The target is an AlpA family transcriptional regulator from Enterobacterales, or possibly one domain of it. The site considered here is mostly helical, with a few loop residues, and mixes nonpolar side chains with charged ones. The binder is an antibody Fv.

Target sequence: MVTSNQPPAQDYPTLEDSIMTKNISLLDNQLVDMRFITKLTGLTDKWFYKLIKDELFPKPIKLGRSSRWKKSEVELWLQQRIADSRGH

Starting design: VH: QVQLVQSGAEVKKPGSSVKVSCKASGGSIRHWLLHWVRQAPGQGLEWMGGILVKFGAADYNQRFKGRVTITADESTSTAYMELSSLRSEDTAVYYCARLIHIEHFLSEDDYWGQGTLVTVSS VL: DIVMTQTPLSLSVTPGQPASISCRSSQSLLHILGYTMLHWYLQKPGQSPQLLIYFASKRASGVPDRFSGSGSGTDFTLKISRVEAEDVGVYYCMQALHMPLTFGQGTKLEIK

In silico complex, binder last:
Amino acid sequence: MVTSNQPPAQDYPTLEDSIMTKNISLLDNQLVDMRFITKLTGLTDKWFYKLIKDELFPKPIKLGRSSRWKKSEVELWLQQRIADSRGH
Amino acid sequence: QVQLVQSGAEVKKPGSSVKVSCKASGGSIRHWLLHWVRQAPGQGLEWMGGILVKFGAADYNQRFKGRVTITADESTSTAYMELSSLRSEDTAVYYCARLIHIEHFLSEDDYWGQGTLVTVSS
Amino acid sequence: DIVMTQTPLSLSVTPGQPASISCRSSQSLLHILGYTMLHWYLQKPGQSPQLLIYFASKRASGVPDRFSGSGSGTDFTLKISRVEAEDVGVYYCMQALHMPLTFGQGTKLEIK
């Protein structure tokens, strides 16, 4: 049975949170690291490095030796996984 | 509904490999994260690893130190777990399962295979 | 690895009496989306594990309302309000917040 009554007890920003805290995300393109991605998805970094290599995950933004991802792109990738798994 | 049906029991010698299959009937596993969990006799449950079937992306519990390989063939709705360099301690029932994740990914129920007994003895 | 600790490891209960099983995790199981990633399973003799409770407190399909789950953070409880003969088996808690997925040691429930 898919989620008809599973409420949005979600911890990441809602639309209202985004509006009220907008100045923290200067370009509306908040950057996240691999730790955020693994905490959000429950998946390991090894899975994401394979997905990146195979071009199945958003490409990292290199900041010196660090890798970052646009939070919006990561969230869109996850939303697509959710949509696919809900029986499309 | 969907059922996970595993291959039959196996008796293996130390040092050999075993490959257990897990076939889904009544639906596709394309979008699944499929897990493998084992249970030694009289012991608890131990996660071995899992695979994102669509992507062919697998990861493993490090306690198996590269002895486990998990693959899937979405065209036949079948996943496989291969354990190499078998030891007597690997005697266990091996389960495939789809486990509850975030509410938006999965149904309200898990799916578990019936289990495959692998016995490792000389 | 998140360590899951169950108490008691064995429980002998007269039919019709309540039972309570505790599970503790070595770190919080609260997901950043607000879900508590703690599940309870029953493994009846000779069977695969079956899901009883997910997200700490939600009953899986077909699970009687005498089963209830509670707790948050690191401390969780499974309660059976009136134990019946079919409840015999080993109960496991499992965390699904981080891989590797980890289970408690199990609690064997017997009828006395």
């Amino acid at each position: 049975m898919v989620t008809s009554n599973q409420p949005p007890a979600q911890d990441y920003p809602t639309l209202e949170d985004s509006i009220m805290t907008k100045n923290i995300s200067l370009l509306d393109n908040q950057l996240v690291d691999m730790r955020f991605i693994t905490k959000l998805t429950g998946l390991t970094d090894k899975w994401f490095y394979k997905l990146i290599k195979d071009e199945l995950f958003p490409k990292p933004i290199k900041l010196g030796r660090s890798s970052r991802w646009k939070k919006s792109e990561v969230e869109l990738w996850l939303q697509q996984r959710i949509a696919d798994s809900r029986g499309h | 509904q969907v059922q996970l049906v595993q291959s039959g029991a196996e008796v293996k010698k130390p040092g050999s490999s075993v490959k257990v299959s897990c076939k889904a009937s009544g639906g596709s596993i394309r979008h699944w994260l499929l897990h493998w969990v084992r249970q030694a006799p009289g012991q608890g449950l131990e996660w071995m690893g899992g695979i994102l079937v669509k992507f062919g992306a697998a990861d493993y519990n490090q306690r198996f130190k590269g002895r486990v390989t998990i693959t899937a063939d979405e065209s036949t709705s079948t996943a496989y777990m291969e354990l190499s360099s078998l030891r007597s301690e690997d005697t266990a029932v091996y389960y495939c399962a789809r486990l509850i994740h975030i509410e938006h990914f999965l149904s309200e129920d898990d799916y578990w295979g019936q289990g495959t007994l692998v016995t490792v003895s000389s | 690895d998140i360590v899951m600790t169950q108490t008691p490891l064995s429980l002998s209960v007269t039919p019709g009496q309540p039972a309570s099983i505790s599970c503790r995790s070595s770190q919080s199981l609260l997901h950043i989306l607000g879900y508590t990633m703690l599940h309870w399973y029953l493994q009846k003799p000779g069977q695969s594990p079956q899901l009883l409770i997910y997200f700490a407190s939600k009953r899986a399909s077909g699970v009687p309302d005498r089963f209830s789950g509670s707790g948050s953070g690191t401390d969780f409880t499974l309660k059976i309000s009136r134990v019946e003969a079919e409840d015999v088996g080993v109960y496991y808690c499992m965390q699904a917040l981080h891989m590797p997925l980890t289970f408690g040691q199990g609690t064997k429930l017997e009828i006395k």

Every structure here is computed, and every binding outcome is inferred from those models, not measured. Numbering runs sequentially along each chain and follows no antibody scheme. Binder residues are marked heavy or light, and all others are the target's.

## Mutant 1: heavy E103L

With heavy E103L, predicted binding to the target is enhanced. The starting design has no dependable pose, so the glutamate's contacts are unknown. The leucine, in CDR-H3, rests against target L43 and R81, and its backbone hydrogen-bonds to S85. A nonpolar side chain probably suits L43 and the arginine's hydrocarbon stem better than a carboxylate does. The swap is kept.

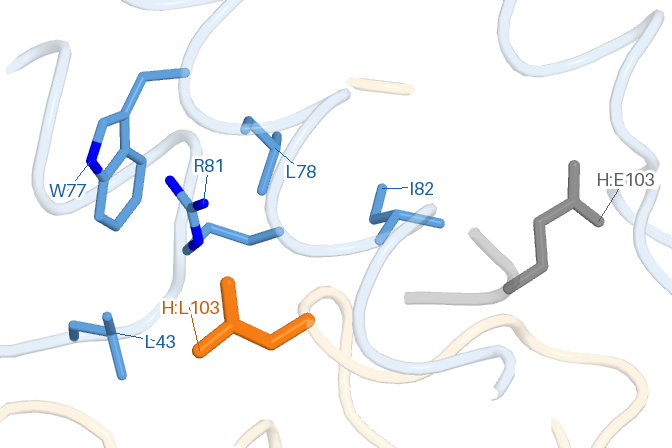
Heavy E103L among target L43, W77 and R81, with the old side chain gray, the new one orange and target residues blue. In every panel, a dashed line is a polar contact in that particular model; some don't hold up in repeat predictions, and the text doesn't count them.

## Mutant 2: heavy H101L, H104L and E108Y

Heavy H101L, H104L and E108Y are expected to make a looser binder than the best design so far. In CDR-H3, heavy H101 lies against target G42 and L43, heavy H104 grazes S85, and heavy E108 has no lasting partner. After the swaps the antibody cannot be placed reliably, and no single swap can be blamed.

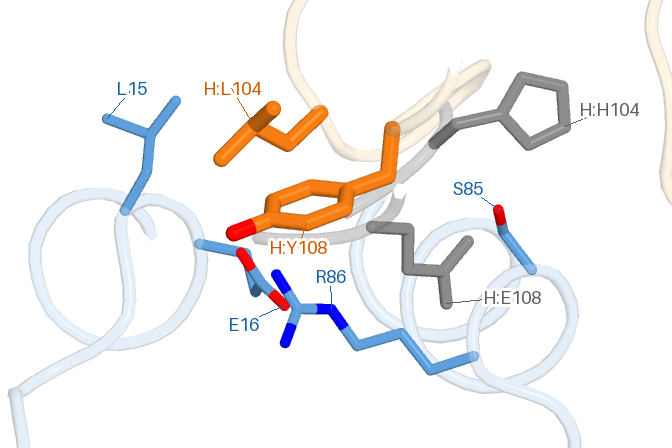
Heavy H104L and E108Y with target L15, E16, S85 and R86.

## Mutant 3: heavy F55Y

Under heavy F55Y, the modelled interface becomes weaker. Both rings at this CDR-H2 position meet target L51, L56 and R81. The tyrosine adds a hydrogen bond to R81, and heavy H101 gains one to the T41 backbone, so the contacts do not explain the loss. Stripping water from the hydroxyl may cost more than these bonds repay.

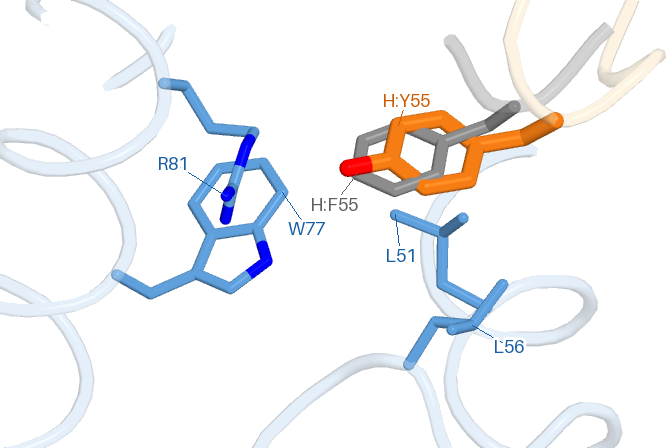
Heavy F55Y beside target L51, L56, W77 and R81.

## Mutant 4: light K58S

The light K58S mutant's affinity is estimated to be close to that of the best design so far. The CDR-L2 lysine only brushes target D11, and serine makes no steady contact, which suggests a peripheral position. The lysine stays.

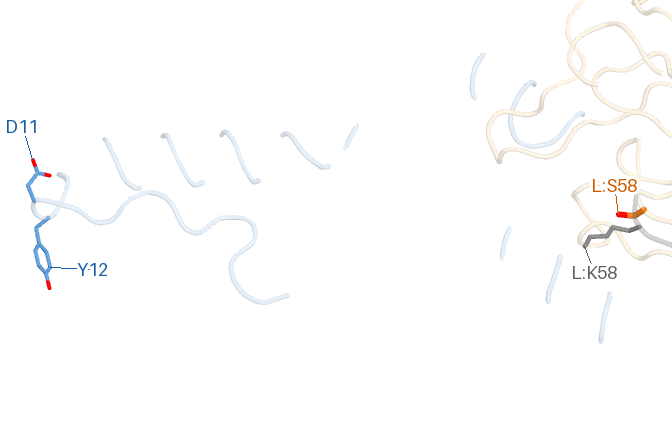
Light K58S near target D11 and Y12.

## Mutant 5: light H31N

Light H31N appears detrimental to predicted binding. The CDR-L1 histidine hydrogen-bonds to the backbone of target K39 and L40 while leaning on L40. With asparagine, the pose becomes uncertain. An amide can also form hydrogen bonds, but it probably lacks the ring's reach and packing surface.

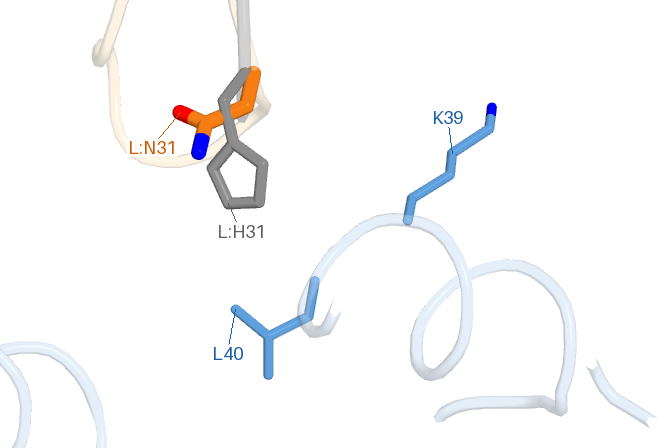
Light H31N with target K39 and L40.

## Mutant 6: heavy G50F

Heavy G50F enhances computed binding. The CDR-H2 glycine scarcely reaches target W47, whereas phenylalanine presses against both W47 and L43, plausibly filling a nonpolar gap.

Other contacts adjust. Heavy L33 moves from W47 to L43, heavy H101 bonds to the T41 backbone, and heavy L103 reaches W77. Heavy A57 leaves K50, and heavy A58 loses a backbone hydrogen bond to W47. The swap is carried forward with heavy E103L.

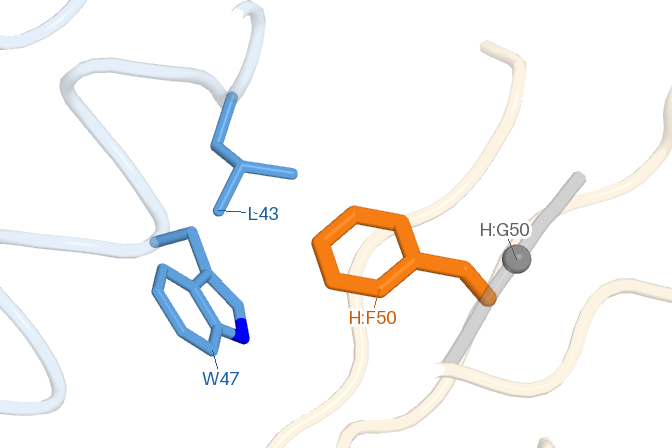
Heavy G50F beside target L43 and W47.

## Mutant 7: heavy L103Y, light H31T and L33Q

Heavy L103Y with light H31T and L33Q is predicted to give a far looser binder. Beforehand, heavy L103 touches target W77 and R81, both light residues cover L40, and the histidine supplies its bonds to the target backbone. Afterwards, no trustworthy pose emerges. Disturbing two patches at once may explain the size of the loss.

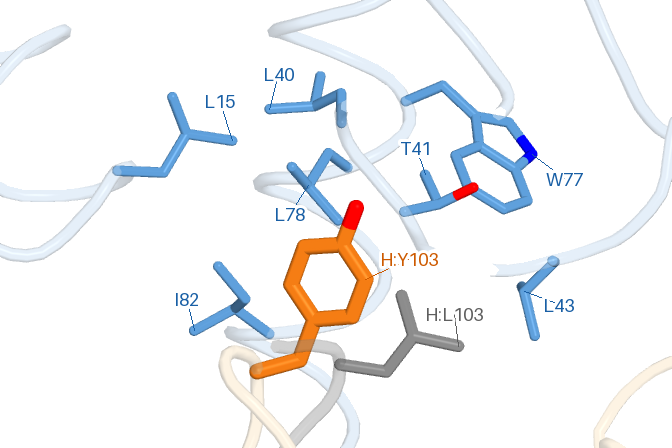
Heavy L103Y among target L43, W77, L78 and I82.

## Mutant 8: heavy R98N and I102W, light L33V

Under heavy R98N and I102W with light L33V, the predicted interface becomes much weaker. Heavy I102 fits against target T41 and L78, but tryptophan instead contacts L40 and bonds to its backbone. Light 33 trades L40 for L15, and heavy 98 loses a faint contact with S85.

In the shifted pose, heavy L103 leaves W77 and R81 for T41 and L78, and heavy H101 leaves L43. The indole may be too bulky for the isoleucine's place, though its effect is not isolated.

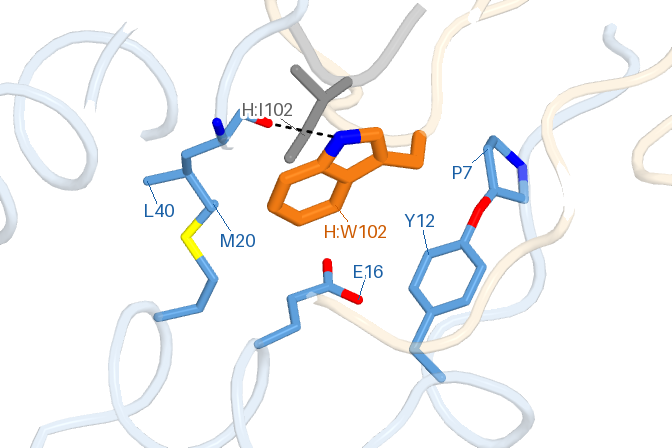
Heavy I102W with target Y12, E16, M20 and L40.

## Mutant 9: heavy H31Y and F105S, light I32T

Heavy H31Y and F105S with light I32T appear strongly detrimental to modelled binding. Heavy H31 lies on target D84, heavy F105 on I82, and light I32 on F36, K39 and L40. The mutant has no reliable pose. Two swaps exchange hydrophobic side chains for small polar ones, a plausible but unproven cause.

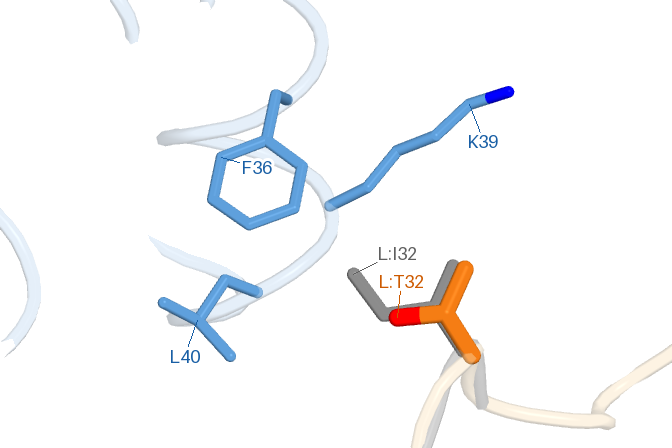
Light I32T beside target F36, K39 and L40.

## Mutant 10: light Y35I

With light Y35I, predicted binding is diminished. The CDR-L1 tyrosine only skims target T14, and isoleucine finds no lasting partner. Heavy L33 also loses contact with L43. These small changes do not fully explain the result, although the ring may support neighbouring loops.

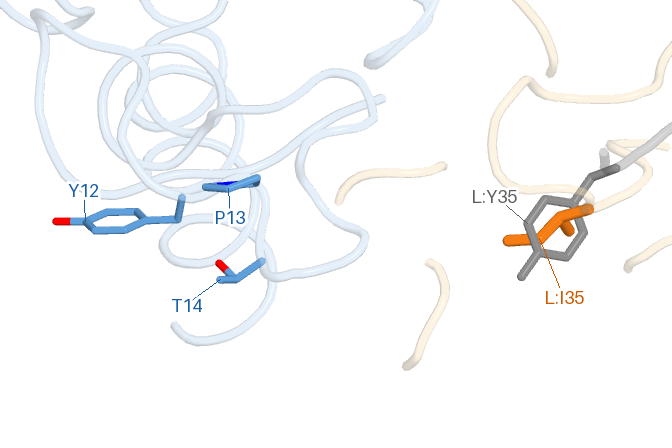
Light Y35I near target Y12, P13 and T14.

## Mutant 11: heavy F50S

Heavy F50S is expected to make the binder far looser. Serine retains the phenylalanine's contact with target W47 but loses L43. The pose shifts, heavy H101 gives up T41 and L43 for G42, and heavy A57 loses a backbone bond to W47. Together with the glycine comparison, this suggests that the position needs enough nonpolar bulk to span L43 and W47.

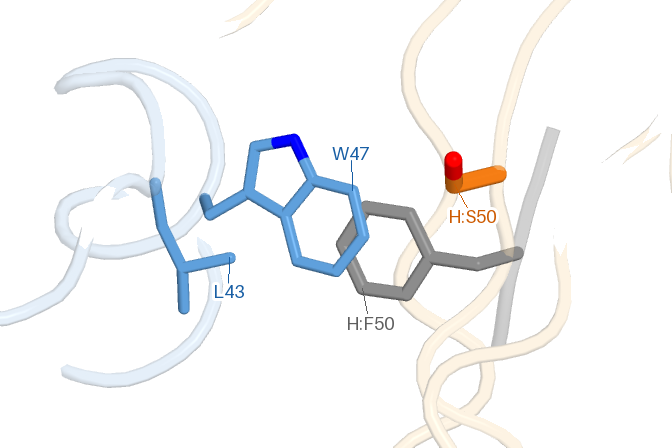
Heavy F50S with target L43 and W47.

## Mutant 12: heavy I102Q

Under heavy I102Q, the computed interface weakens. Isoleucine nestles against target T41 and L78, whereas glutamine holds no steady contact. As the pose moves, heavy F105 gains R81, but heavy H101 loses L43 and heavy L103 loses W77 and R81. A compact hydrophobic residue here seems to seat the surrounding CDR-H3.

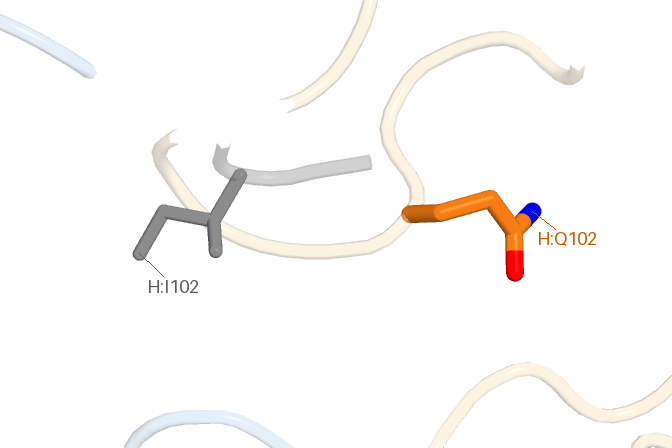
Heavy I102Q, with no target residue close enough to be drawn.

## Mutant 13: heavy F105I and L106D, light H98E

With heavy F105I and L106D and light H98E, affinity is estimated to be far higher than that of the best design so far. Heavy 105 keeps its contact with target I82. Heavy L106 has no steady partner, but aspartate forms a salt bridge with R86. In CDR-L3, light 98 goes from resting on G42 to merely grazing it.

The pose shifts too. Heavy F55 gains W47, heavy H101 moves its hydrogen bond from the backbone of T41 to that of G42, heavy L103 leaves W77, and light I32 leaves K39. The new charge pair is an attractive explanation, but no mutant isolates it. All three swaps are kept.

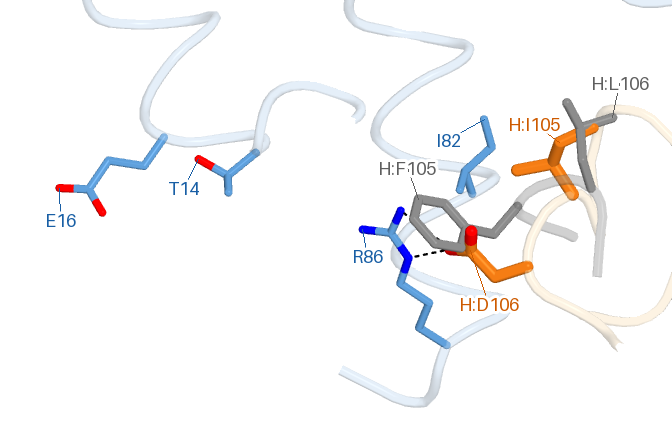
Heavy F105I and L106D with target T14, E16, I82 and R86.

## Mutant 14: light E98Q

Light E98Q appears inconsequential for predicted binding. Glutamate and glutamine both just brush target G42, so a negative charge here is probably not needed for the preceding gain. The glutamate stays.

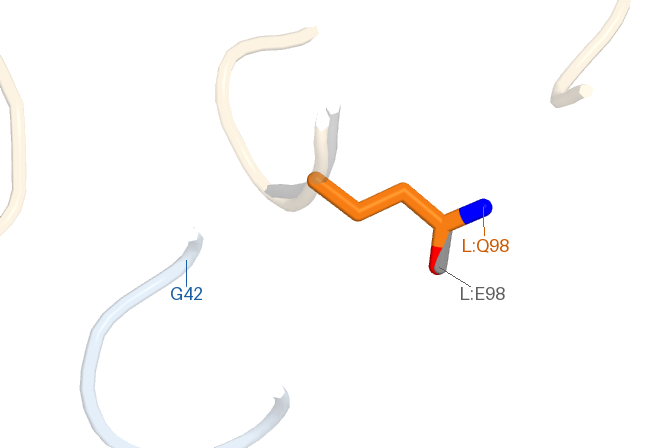
Light E98Q beside target G42.

## Mutant 15: heavy H31N and L99I, light M37L

With heavy H31N and L99I and light M37L, computed binding is preserved. In CDR-H1, asparagine keeps the histidine's contact with target D84 and adds a hydrogen bond to its backbone. Heavy 99 and light 37 make no steady target contact before or after, while heavy D106 gains packing against R86. The added contacts bring no clear advantage, and the swaps are not kept.

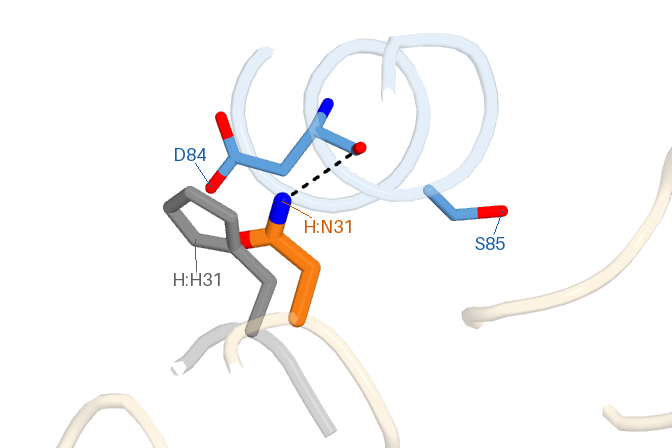
Heavy H31N near target D84 and S85.

## Mutant 16: heavy F50D, F55R and I105V

Heavy F50D, F55R and I105V are predicted to make a much looser binder. The two phenylalanines together cover target L43, W47, L51, L56, W77 and R81, and the isoleucine meets I82. The mutant cannot be positioned with confidence. Placing charges against this largely nonpolar surface is probably costly, though the three effects cannot be separated.

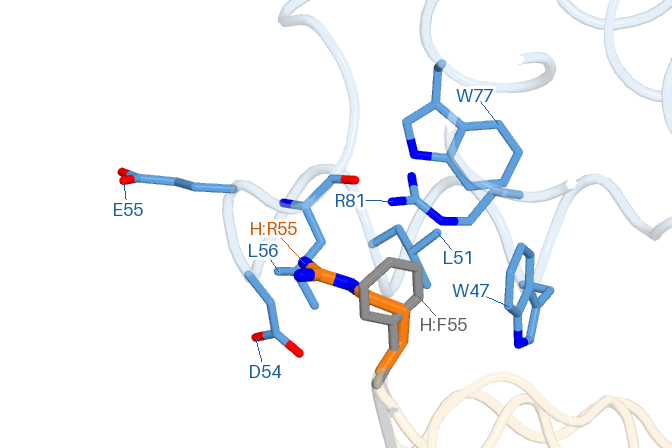
Heavy F55R among target W47, L51, L56, W77 and R81.

## The resulting design

The best design overall is mutant 13, which carries heavy G50F, E103L, F105I and L106D with light H98E. It has a confidently modelled interface and is predicted to bind far better than the start.

Final design: VH: QVQLVQSGAEVKKPGSSVKVSCKASGGSIRHWLLHWVRQAPGQGLEWMGFILVKFGAADYNQRFKGRVTITADESTSTAYMELSSLRSEDTAVYYCARLIHILHIDSEDDYWGQGTLVTVSS VL: DIVMTQTPLSLSVTPGQPASISCRSSQSLLHILGYTMLHWYLQKPGQSPQLLIYFASKRASGVPDRFSGSGSGTDFTLKISRVEAEDVGVYYCMQALEMPLTFGQGTKLEIK

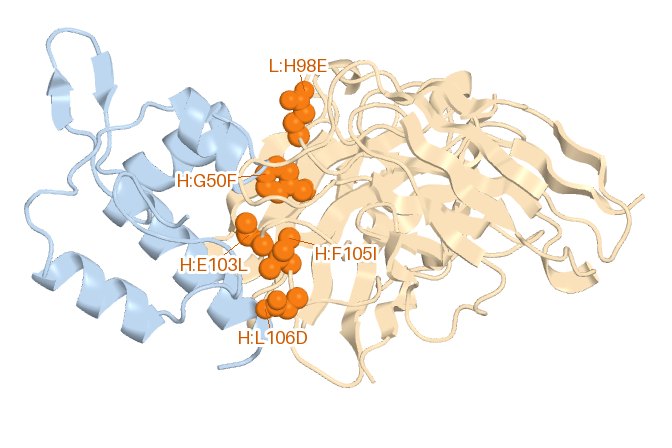
The whole final complex, with the target pale blue, the binder pale orange and side chains that differ from the start as orange spheres.

The predictions favor a hydrophobic centre. In CDR-H2, phenylalanine at heavy 50 spans target L43 and W47, and another at heavy 55 meets W47, L51, L56, W77 and R81. CDR-H3 supplies aliphatic side chains, with heavy I102 on T41 and L78, heavy L103 on L43 and R81, and heavy I105 on I82. Light I32 and L33 extend this cover to target L40.

Around that centre, the favored design uses histidines at light 31 and heavy 101 that both pack and hydrogen-bond to the target backbone. It also pairs heavy D106 with R86 and heavy K54 with D84, though neither salt bridge is tested alone. Light 58 and 98 tolerate the polar swaps tried, whereas light 35 prefers tyrosine to isoleucine despite little direct contact.

The models argue against small residues at heavy 50, added polarity or charge at heavy 55, 102 and 103, and a shorter side chain at light 31. On this surface, an extra hydrogen bond is a less dependable route to predicted affinity than a well-fitted nonpolar side chain.